# Interface substitutions in an antibody Fv against a Commensalibacter MerR family transcriptional regulator

Target sequence: MMTFEMFCLNLPEVTSAEIKIWIENQWLRPQEKDGNYLFQEIDEARVHLIIELRDDLGITEDAMSVVLNLLDQLYTTRRQMKYLCEVIATDHYPDTQQKLRHMMTQQVIVDL

Starting Fv: VH: QVQLQESGPGLVKPSETLSLTCTVSGFSHDYYRIHWVRQAPGKGLEWLGVINFIGIPFYNTPFTSRLTISVDTSKNQFSLKLSSVTAADTAVYYCARDDYSGMEHWGQGTLVTVSS VL: EIVLTQSPDFQSVTPKEKVTITCRASQSVKYYLHWYQQKPDQSPKLLIKHASQSVSGIPSRFSGSGSGTDFTLTINSLEAEDAATYYCQQSSFLKSTFGQGTKLEIK

Computed backbone of the complex, before any changes:
């Protein structure tokens, strides 16, 4: 875990002012303990994800909150489905397991 | 510790579909993408495509009509399918994990030979 | 569609010398460029990320520089174990490409 100052030193692509704004916008959600932020490897990956969305897709500041929220909801939904499949796999109803796996693999993939 | 392992048949007949899987374990966080990269014998690395953390794939342009990359979230397993193969598709196939800072973790690769 | 062109394609080098490999992009990739090392019969290994940033476990003799279209991988004081093929790679939210590779051999 890193302090705010150490995190910013490890990410020369962004300024400390930008990181504060991204936290304020809830684009970054570091852990908070005793009024201080603690940063992990996931926070670094998220910084680079935000930079790629801005630079490669031209996602504007106005749209970034919506895009990140949608991405987070999709990811959370997929993790929840994985957890449900693991729970069902520990019981003796294989027919239910097969149906659930089938539903999870039928996700529509849109070519861009 | 992050581990990736490719698997699939080592021999595929021309005009058939090459099908590989990549099993990934040891994740510590939520934001990664899985790339597929191949290398023909004696040649350089060729990027085939990627699938991101929400299951959306992107393909290298020459392969868009033949290539499908997908994920089975219930098995934490990534798949590559390449249809209508020819001898030119003979290569070592790799999967690699990218946490948005380069492909830090690679599988060992699996050789696929396209031959009659 | 971004093309990465490496130079040279091949170089025979003496141990302890400084080696420079270049990568030129057909259009700006800003700093989204990574360097990899591949030894025979092995998977590629990430050396440098985001043009110039160090990767844990990589010897300090490896360094990267550049931004935009022109990038350089430098090996200060080459060692025998550095005989390998080196690739640059641009990364993007959508698509990626590799350079054609640079093979280093020990004299």
């Amino acid at each position: 875990m890193m302090t705010f100052e150490m995190f910013c030193l490890n990410l020369p692509e962004v300024t400390s002012a930008e990181i504060k704004i991204w936290i304020e916008n809830q684009w970054l959600r570091p852990q908070e303990k005793d009024g201080n932020y603690l940063f992990q490897e996931i926070d670094e990956a998220r910084v680079h994800l935000i930079i790629e969305l801005r630079d490669d897709l031209g996602i504007t500041e106005d749209a970034m909150s919506v895009v990140l929220n949608l991405l987070d909801q999709l990811y959370t939904t997929r993790r929840q489905m994985k957890y449900l499949c693991e729970v069902i796999a520990t019981d003796h109803y294989p027919d239910t397991q097969q149906k659930l796996r089938h539903m999870m693999t039928q996700q529509v993939i849109v070519d861009l | 510790q992050v581990q990736l392992q490719e698997s699939g048949p080592g021999l595929v007949k021309p005009s058939e579909t090459l099908s590989l899987t990549c099993t990934v374990s040891g994740f510590s966080h939520d934001y990664y993408r899985i790339h597929w990269v191949r290398q023909a014998p004696g040649k350089g690395l060729e990027w085939l495509g990627v699938i991101n953390f929400i299951g959306i794939p992107f393909y290298n342009t020459p392969f868009t009509s033949r290539l499908t990359i997908s994920v089975d979230t219930s098995k934490n397993q990534f798949s590559l399918k390449l249809s209508s193969v020819t001898a030119a598709d003979t290569a070592v196939y790799y999967c690699a994990r990218d946490d948005y800072s380069g492909m830090e973790h690679w599988g060992q690769g699996t050789l696929v030979t396209v031959s009659s | 569609e971004i093309v990465l062109t490496q130079s040279p394609d091949f170089q025979s080098v003496t141990p302890k010398e400084k080696v420079t490999i270049t990568c030129r992009a057909s259009q700006s990739v800003k700093y989204y460029l990574h360097w990899y090392q591949q030894k025979p019969d092995q998977s590629p290994k990430l050396l440098i990320k985001h043009a110039s940033q160090s990767v844990s476990g990589i010897p300090s003799r490896f360094s990267g520089s550049g931004s935009g279209t022109d990038f350089t991988l430098t090996i200060n004081s080459l060692e025998a174990e550095d005989a390998a093929t080196y690739y640059c790679q641009q990364s993007s939210f959508l698509k990626s490409t590799f350079g054609q590779g640079t093979k280093l051999e020990i004299k």

The site on the regulator is mostly helical. VH covers a largely hydrophobic surface formed by target I42, L49, L71, L74 and Y75, while VL faces an acidic region that includes E13, E44, E52, D55 and D56. Binder residues are labelled VH or VL, and numbering is sequential along each chain.

All structures and binding outcomes here are computed, and none comes from an assay. Each step modifies the best design so far, called the parent, and is compared with it.

## The VH loops and neighbouring VL positions

Step 1 is VH D99G with VL Y31F. VH D99 only grazes target A45, and VL Y31 rests against E13. The pair is expected to weaken binding and is not kept. VL F31 reaches target P12 as well as E13, but the Fv shifts and VH I54 loses L74 and Y75. Glycine may loosen CDR-H3, although the two effects cannot be separated.

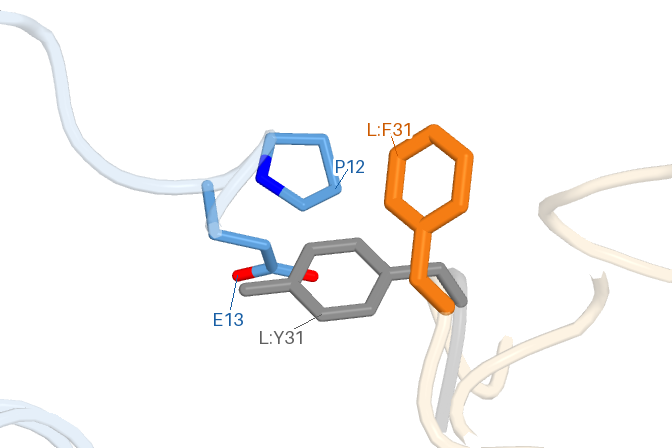
VL Y31F near target P12 and E13, with the parent laid onto the new pose (old side chain gray, new orange, target residues blue). Throughout, dashed lines are the polar contacts of just the one model drawn; the discussion ignores those that don't recur across predictions.

Step 2, VH D30E, lengthens an aspartate that contacts target I42, hydrogen-bonds to Y75 and forms a salt bridge with R79. The variant has lower predicted affinity than the parent, which stays. No reliable binding mode emerges. Since the charge is unchanged, the extra methylene may misplace the carboxylate.

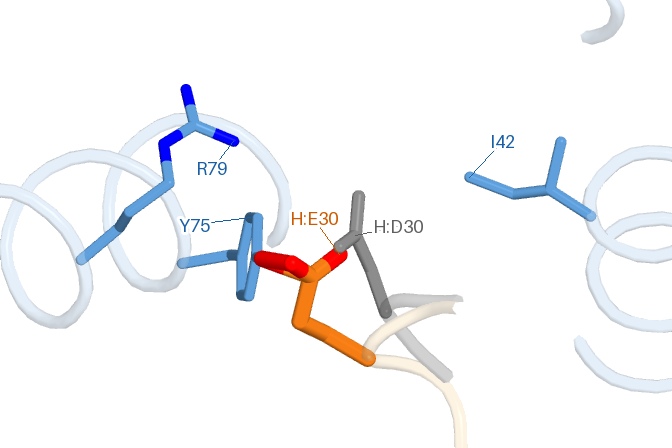
VH D30E with target I42, Y75 and R79.

Step 3 combines VH S101Q and VL K49Y. The serine brushes target H48, and the lysine pairs with E44. Once both are replaced, the Fv is predicted to grip far more loosely than the parent, and the variant is dropped. Its placement is uncertain, but a lost charge pair and added bulk are both plausible causes.

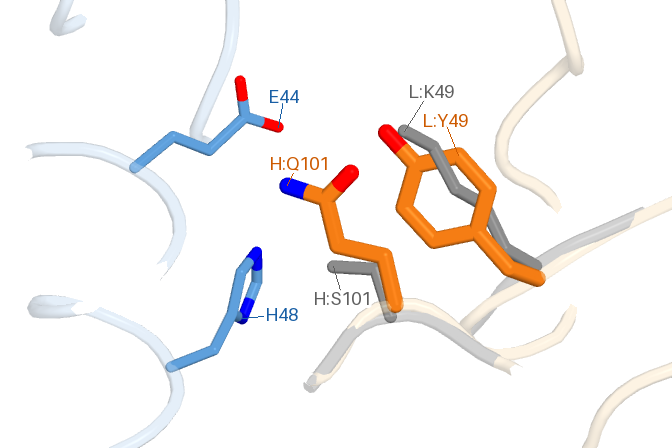
VH S101Q and VL K49Y laid onto the parent's pose, beside target E44 and H48.

Step 4 is VH F53Y with VL H50L. VH F53 sits among target L49, L71 and Y75, and VL H50 lies against H48. Modelled binding deteriorates sharply, so the parent stands. The complex is too uncertain to assign contacts. A hydroxyl may be costly in the hydrophobic patch, or leucine may be a poor partner for target H48.

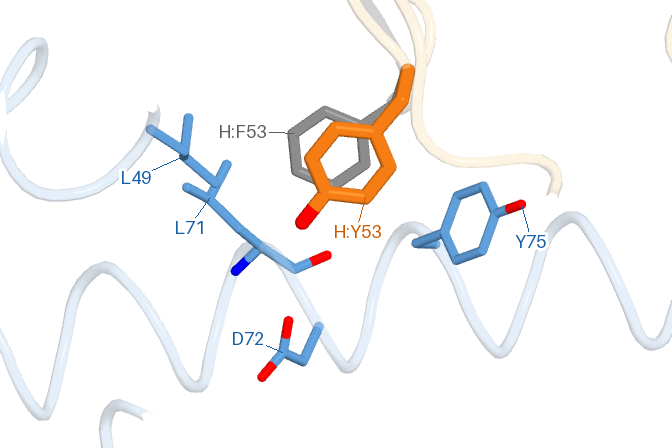
VH F53Y laid onto the parent's pose, among target L49, L71, D72 and Y75.

Step 5, VH H29E/D30Y, replaces a histidine lying on target E41 and I42, and the aspartate that engages I42, Y75 and R79. Carrying both substitutions, the Fv is predicted to attach far less firmly, and neither is retained. No dependable pose results. The new glutamate could repel target E41, and the tyrosine could crowd its surroundings.

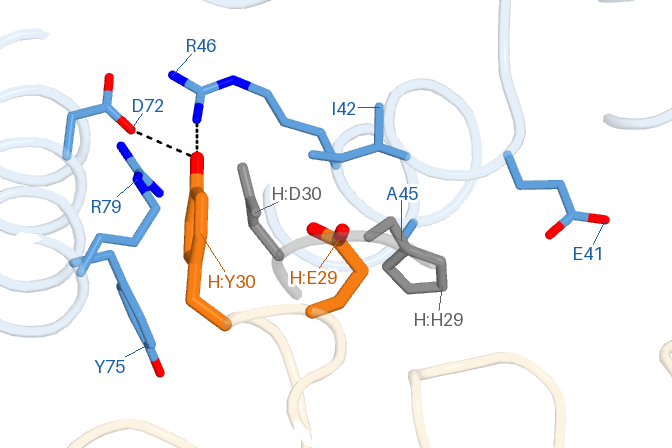
VH H29E/D30Y with target E41, I42, A45, R46, D72, Y75 and R79.

Step 6, VH Y31D, removes a tyrosine that lies across target I42, R46 and L49 and hydrogen-bonds to R46 and D72. It counts as a heavy loss for predicted binding and is rejected. The variant cannot be placed with confidence. Aspartate probably lacks the surface and reach of the ring, and it may be repelled by target D72.

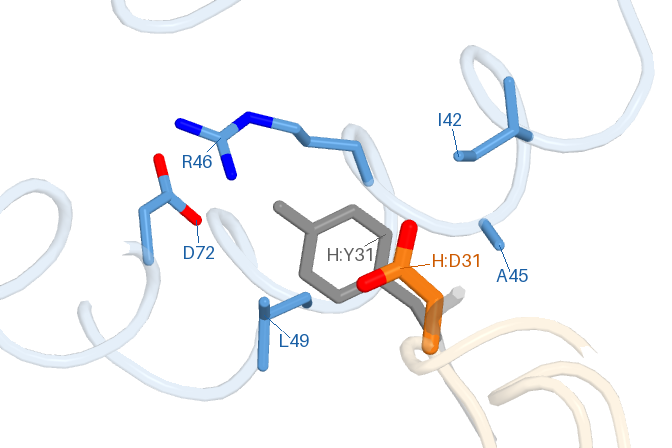
VH Y31D laid onto the parent's pose, with target I42, A45, R46, L49 and D72.

## The VL loops and the acidic region

Step 7 is VL Y31H/Y32R. VL Y31 touches target E13, while VL Y32 contacts I51 and hydrogen-bonds to D55. The pair is expected to improve binding, and this variant becomes the parent. VL H31 covers target P12 and E13, and VL R32 lies along E52 and forms a salt bridge with D56. VL H50 also gains a hydrogen bond to target H48. A positive charge plausibly suits these acids, though neither substitution is tested alone.

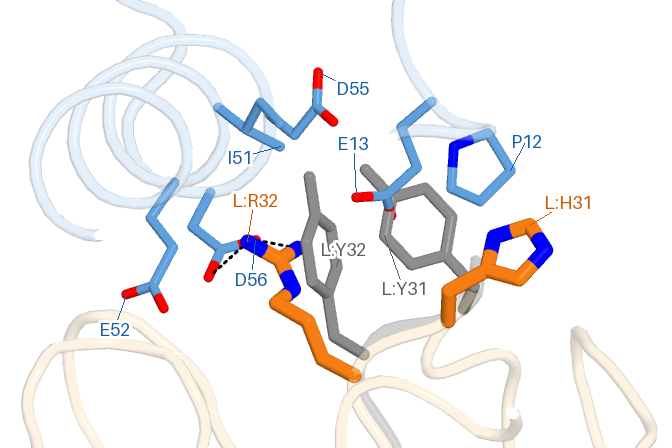
VL Y31H/Y32R with target P12, E13, I51, E52, D55 and D56.

Step 8, VL R32K/S91H, exchanges that arginine, with its contacts to target E52 and D56, and a serine that skims E52. Predicted affinity is similar to that of the parent, which is retained. VL K32 pairs with target D55 and D56, VL H91 makes only marginal contact, and VH Y100 loses H48. Either basic residue seems acceptable at VL position 32.

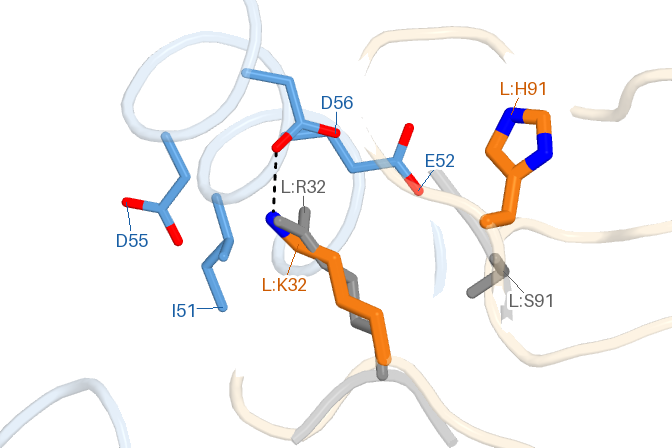
VL R32K/S91H with target I51, E52, D55 and D56.

Step 9 is VL Q53N/L94T. In the parent, the glutamine hydrogen-bonds to the backbone of target N10, and the leucine touches L57. With these substitutions made, the Fv is predicted to grip more tightly, and both carry forward. VL N53 keeps the backbone bond, whereas VL T94 has no persistent contact. VL K30 gains packing against target E13 and D55, and the VL H31 backbone bonds to E13. The benefit may therefore be indirect, through better seating of CDR-L1.

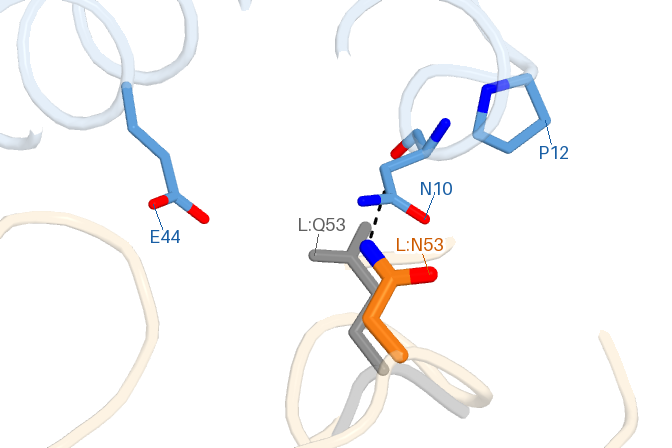
VL Q53N with target N10, P12 and E44.

Step 10, VL H50A/S91T, alters the histidine bonded to target H48 and the serine at the edge of E52. Computed binding deteriorates greatly, leaving the parent in place. No trustworthy pose is obtained. Loss of the imidazole would fit both this result and step 4, but each includes a second substitution.

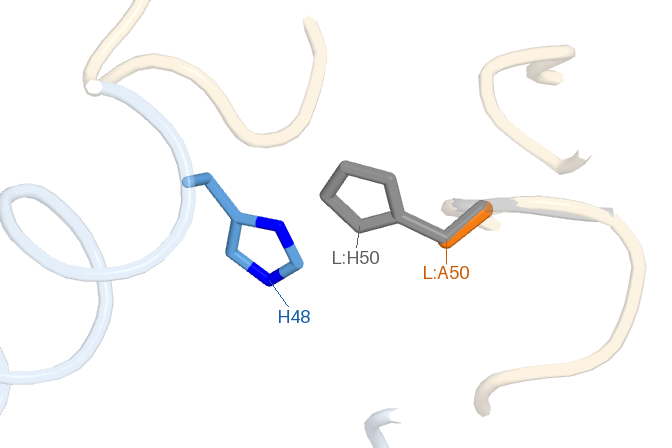
VL H50A laid onto the parent's pose, beside target H48.

## CDR-H1 and the CDR3 loops on the helical face

Step 11 is VH D30M. In the current parent, the aspartate lies against target Y75 and hydrogen-bonds to it. Carrying methionine, the Fv is predicted to attach more firmly, and it becomes the parent. VH M30 contacts target D72 and Y75, and VH F53 gains contact with L71. A flexible, neutral chain probably suits the neighbourhood of target D72 better than either acid, and may fit more easily than the tyrosine of step 5.

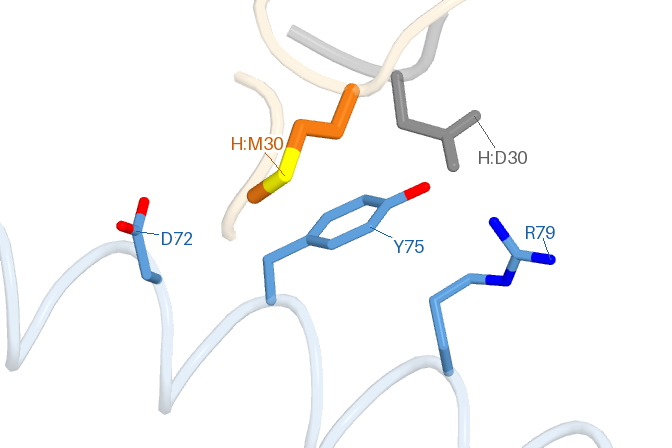
VH D30M with target D72, Y75 and R79.

Step 12, VH Y100L, replaces a ring spanning target H48, L49 and E52. It rates as a loss for predicted binding and is not adopted. Leucine keeps the first two contacts but misses target E52, and VH M30 parts from D72. The broader aromatic side chain likely fills this central position better.

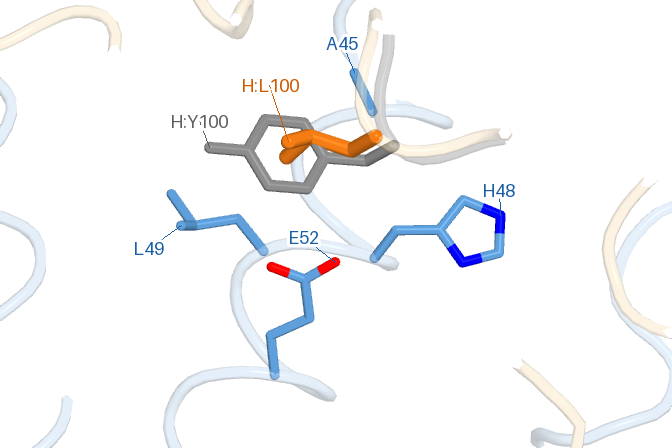
VH Y100L with target A45, H48, L49 and E52.

Step 13 joins VH D99E to VL F93Q. The aspartate scarcely reaches target A45. The phenylalanine rests on target E52, L53 and L57, with its backbone bonded to E52 and D56. The combination is expected to weaken binding and is set aside. VL Q93 preserves the backbone bonds but loses target L53, while VH E99 approaches E41. Reduced hydrophobic packing and charge repulsion may both contribute.

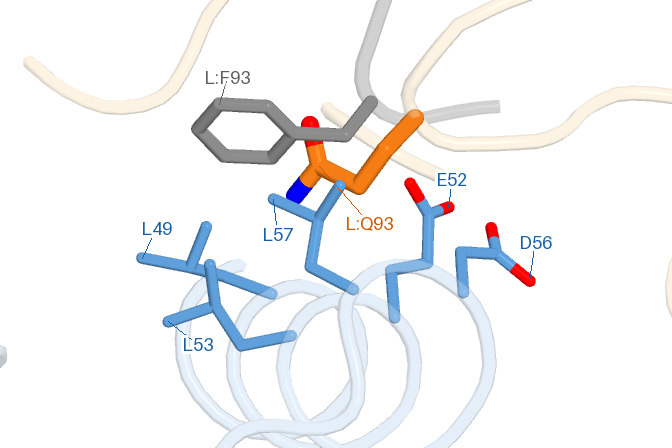
VL F93Q with target L49, E52, L53, D56 and L57.

Step 14, VL S92R/F93W, changes the same phenylalanine and a serine in light contact with target E52 and D56. The variant's predicted affinity is far lower, so the parent remains. The Fv shifts, both new residues merely graze target D56, and VL H31 loses E13. The two larger side chains may keep CDR-L3 from settling against the helix.

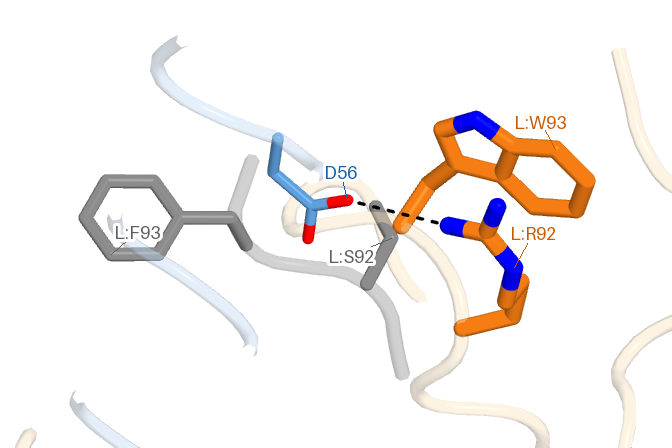
VL S92R/F93W near target D56, with the parent laid onto the new pose.

Step 15, VL S92K, changes only that serine beside target E52 and D56. Once it is made, the Fv is predicted to grip far more loosely, and the lysine is not kept. VL K92 does form a salt bridge with target D56, but VH M30 loses D72, and VH F53 and VH I54 lose Y75. As in step 14, a long basic residue here may disturb the fit elsewhere.

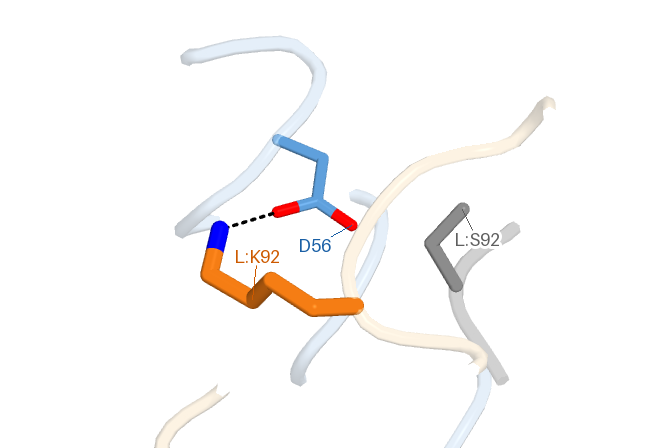
VL S92K with target D56.

## The interface as a whole

The best design carries VH D30M and VL Y31H/Y32R/Q53N/L94T. It is predicted to bind far better than the starting Fv, and its interface is modelled with confidence.

Best design: VH: QVQLQESGPGLVKPSETLSLTCTVSGFSHMYYRIHWVRQAPGKGLEWLGVINFIGIPFYNTPFTSRLTISVDTSKNQFSLKLSSVTAADTAVYYCARDDYSGMEHWGQGTLVTVSS VL: EIVLTQSPDFQSVTPKEKVTITCRASQSVKHRLHWYQQKPDQSPKLLIKHASNSVSGIPSRFSGSGSGTDFTLTINSLEAEDAATYYCQQSSFTKSTFGQGTKLEIK

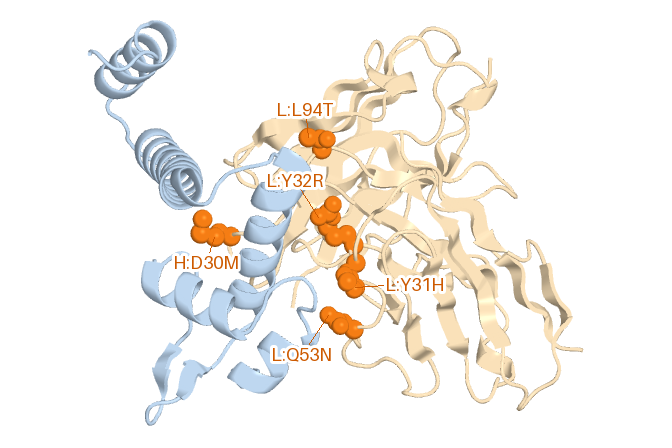
The whole final complex, with the target pale blue, the binder pale orange and side chains that differ from the start as orange spheres.

On the helical face, the predictions favor aromatic and hydrophobic side chains. Single substitutions support tyrosine at VH 31 and VH 100, and methionine over an acid at VH 30. VH F53 and VH I54 cover target L71 and Y75, and VL F93 covers L53 and L57, although the case for these rests on contacts or paired substitutions.

Across the acidic region, the favored designs have a basic residue at VL 32, lysine at VL 49 opposite target E44, and histidines at VL 31 and VL 50. Asparagine at VL 53 and threonine at VL 94 are favored as a pair.

The predictions argue against shrinking the central aromatics and, less certainly, against glutamates near target E41. They also favor keeping VL 92 small: a long basic residue there lowers predicted binding even when it gains a salt bridge.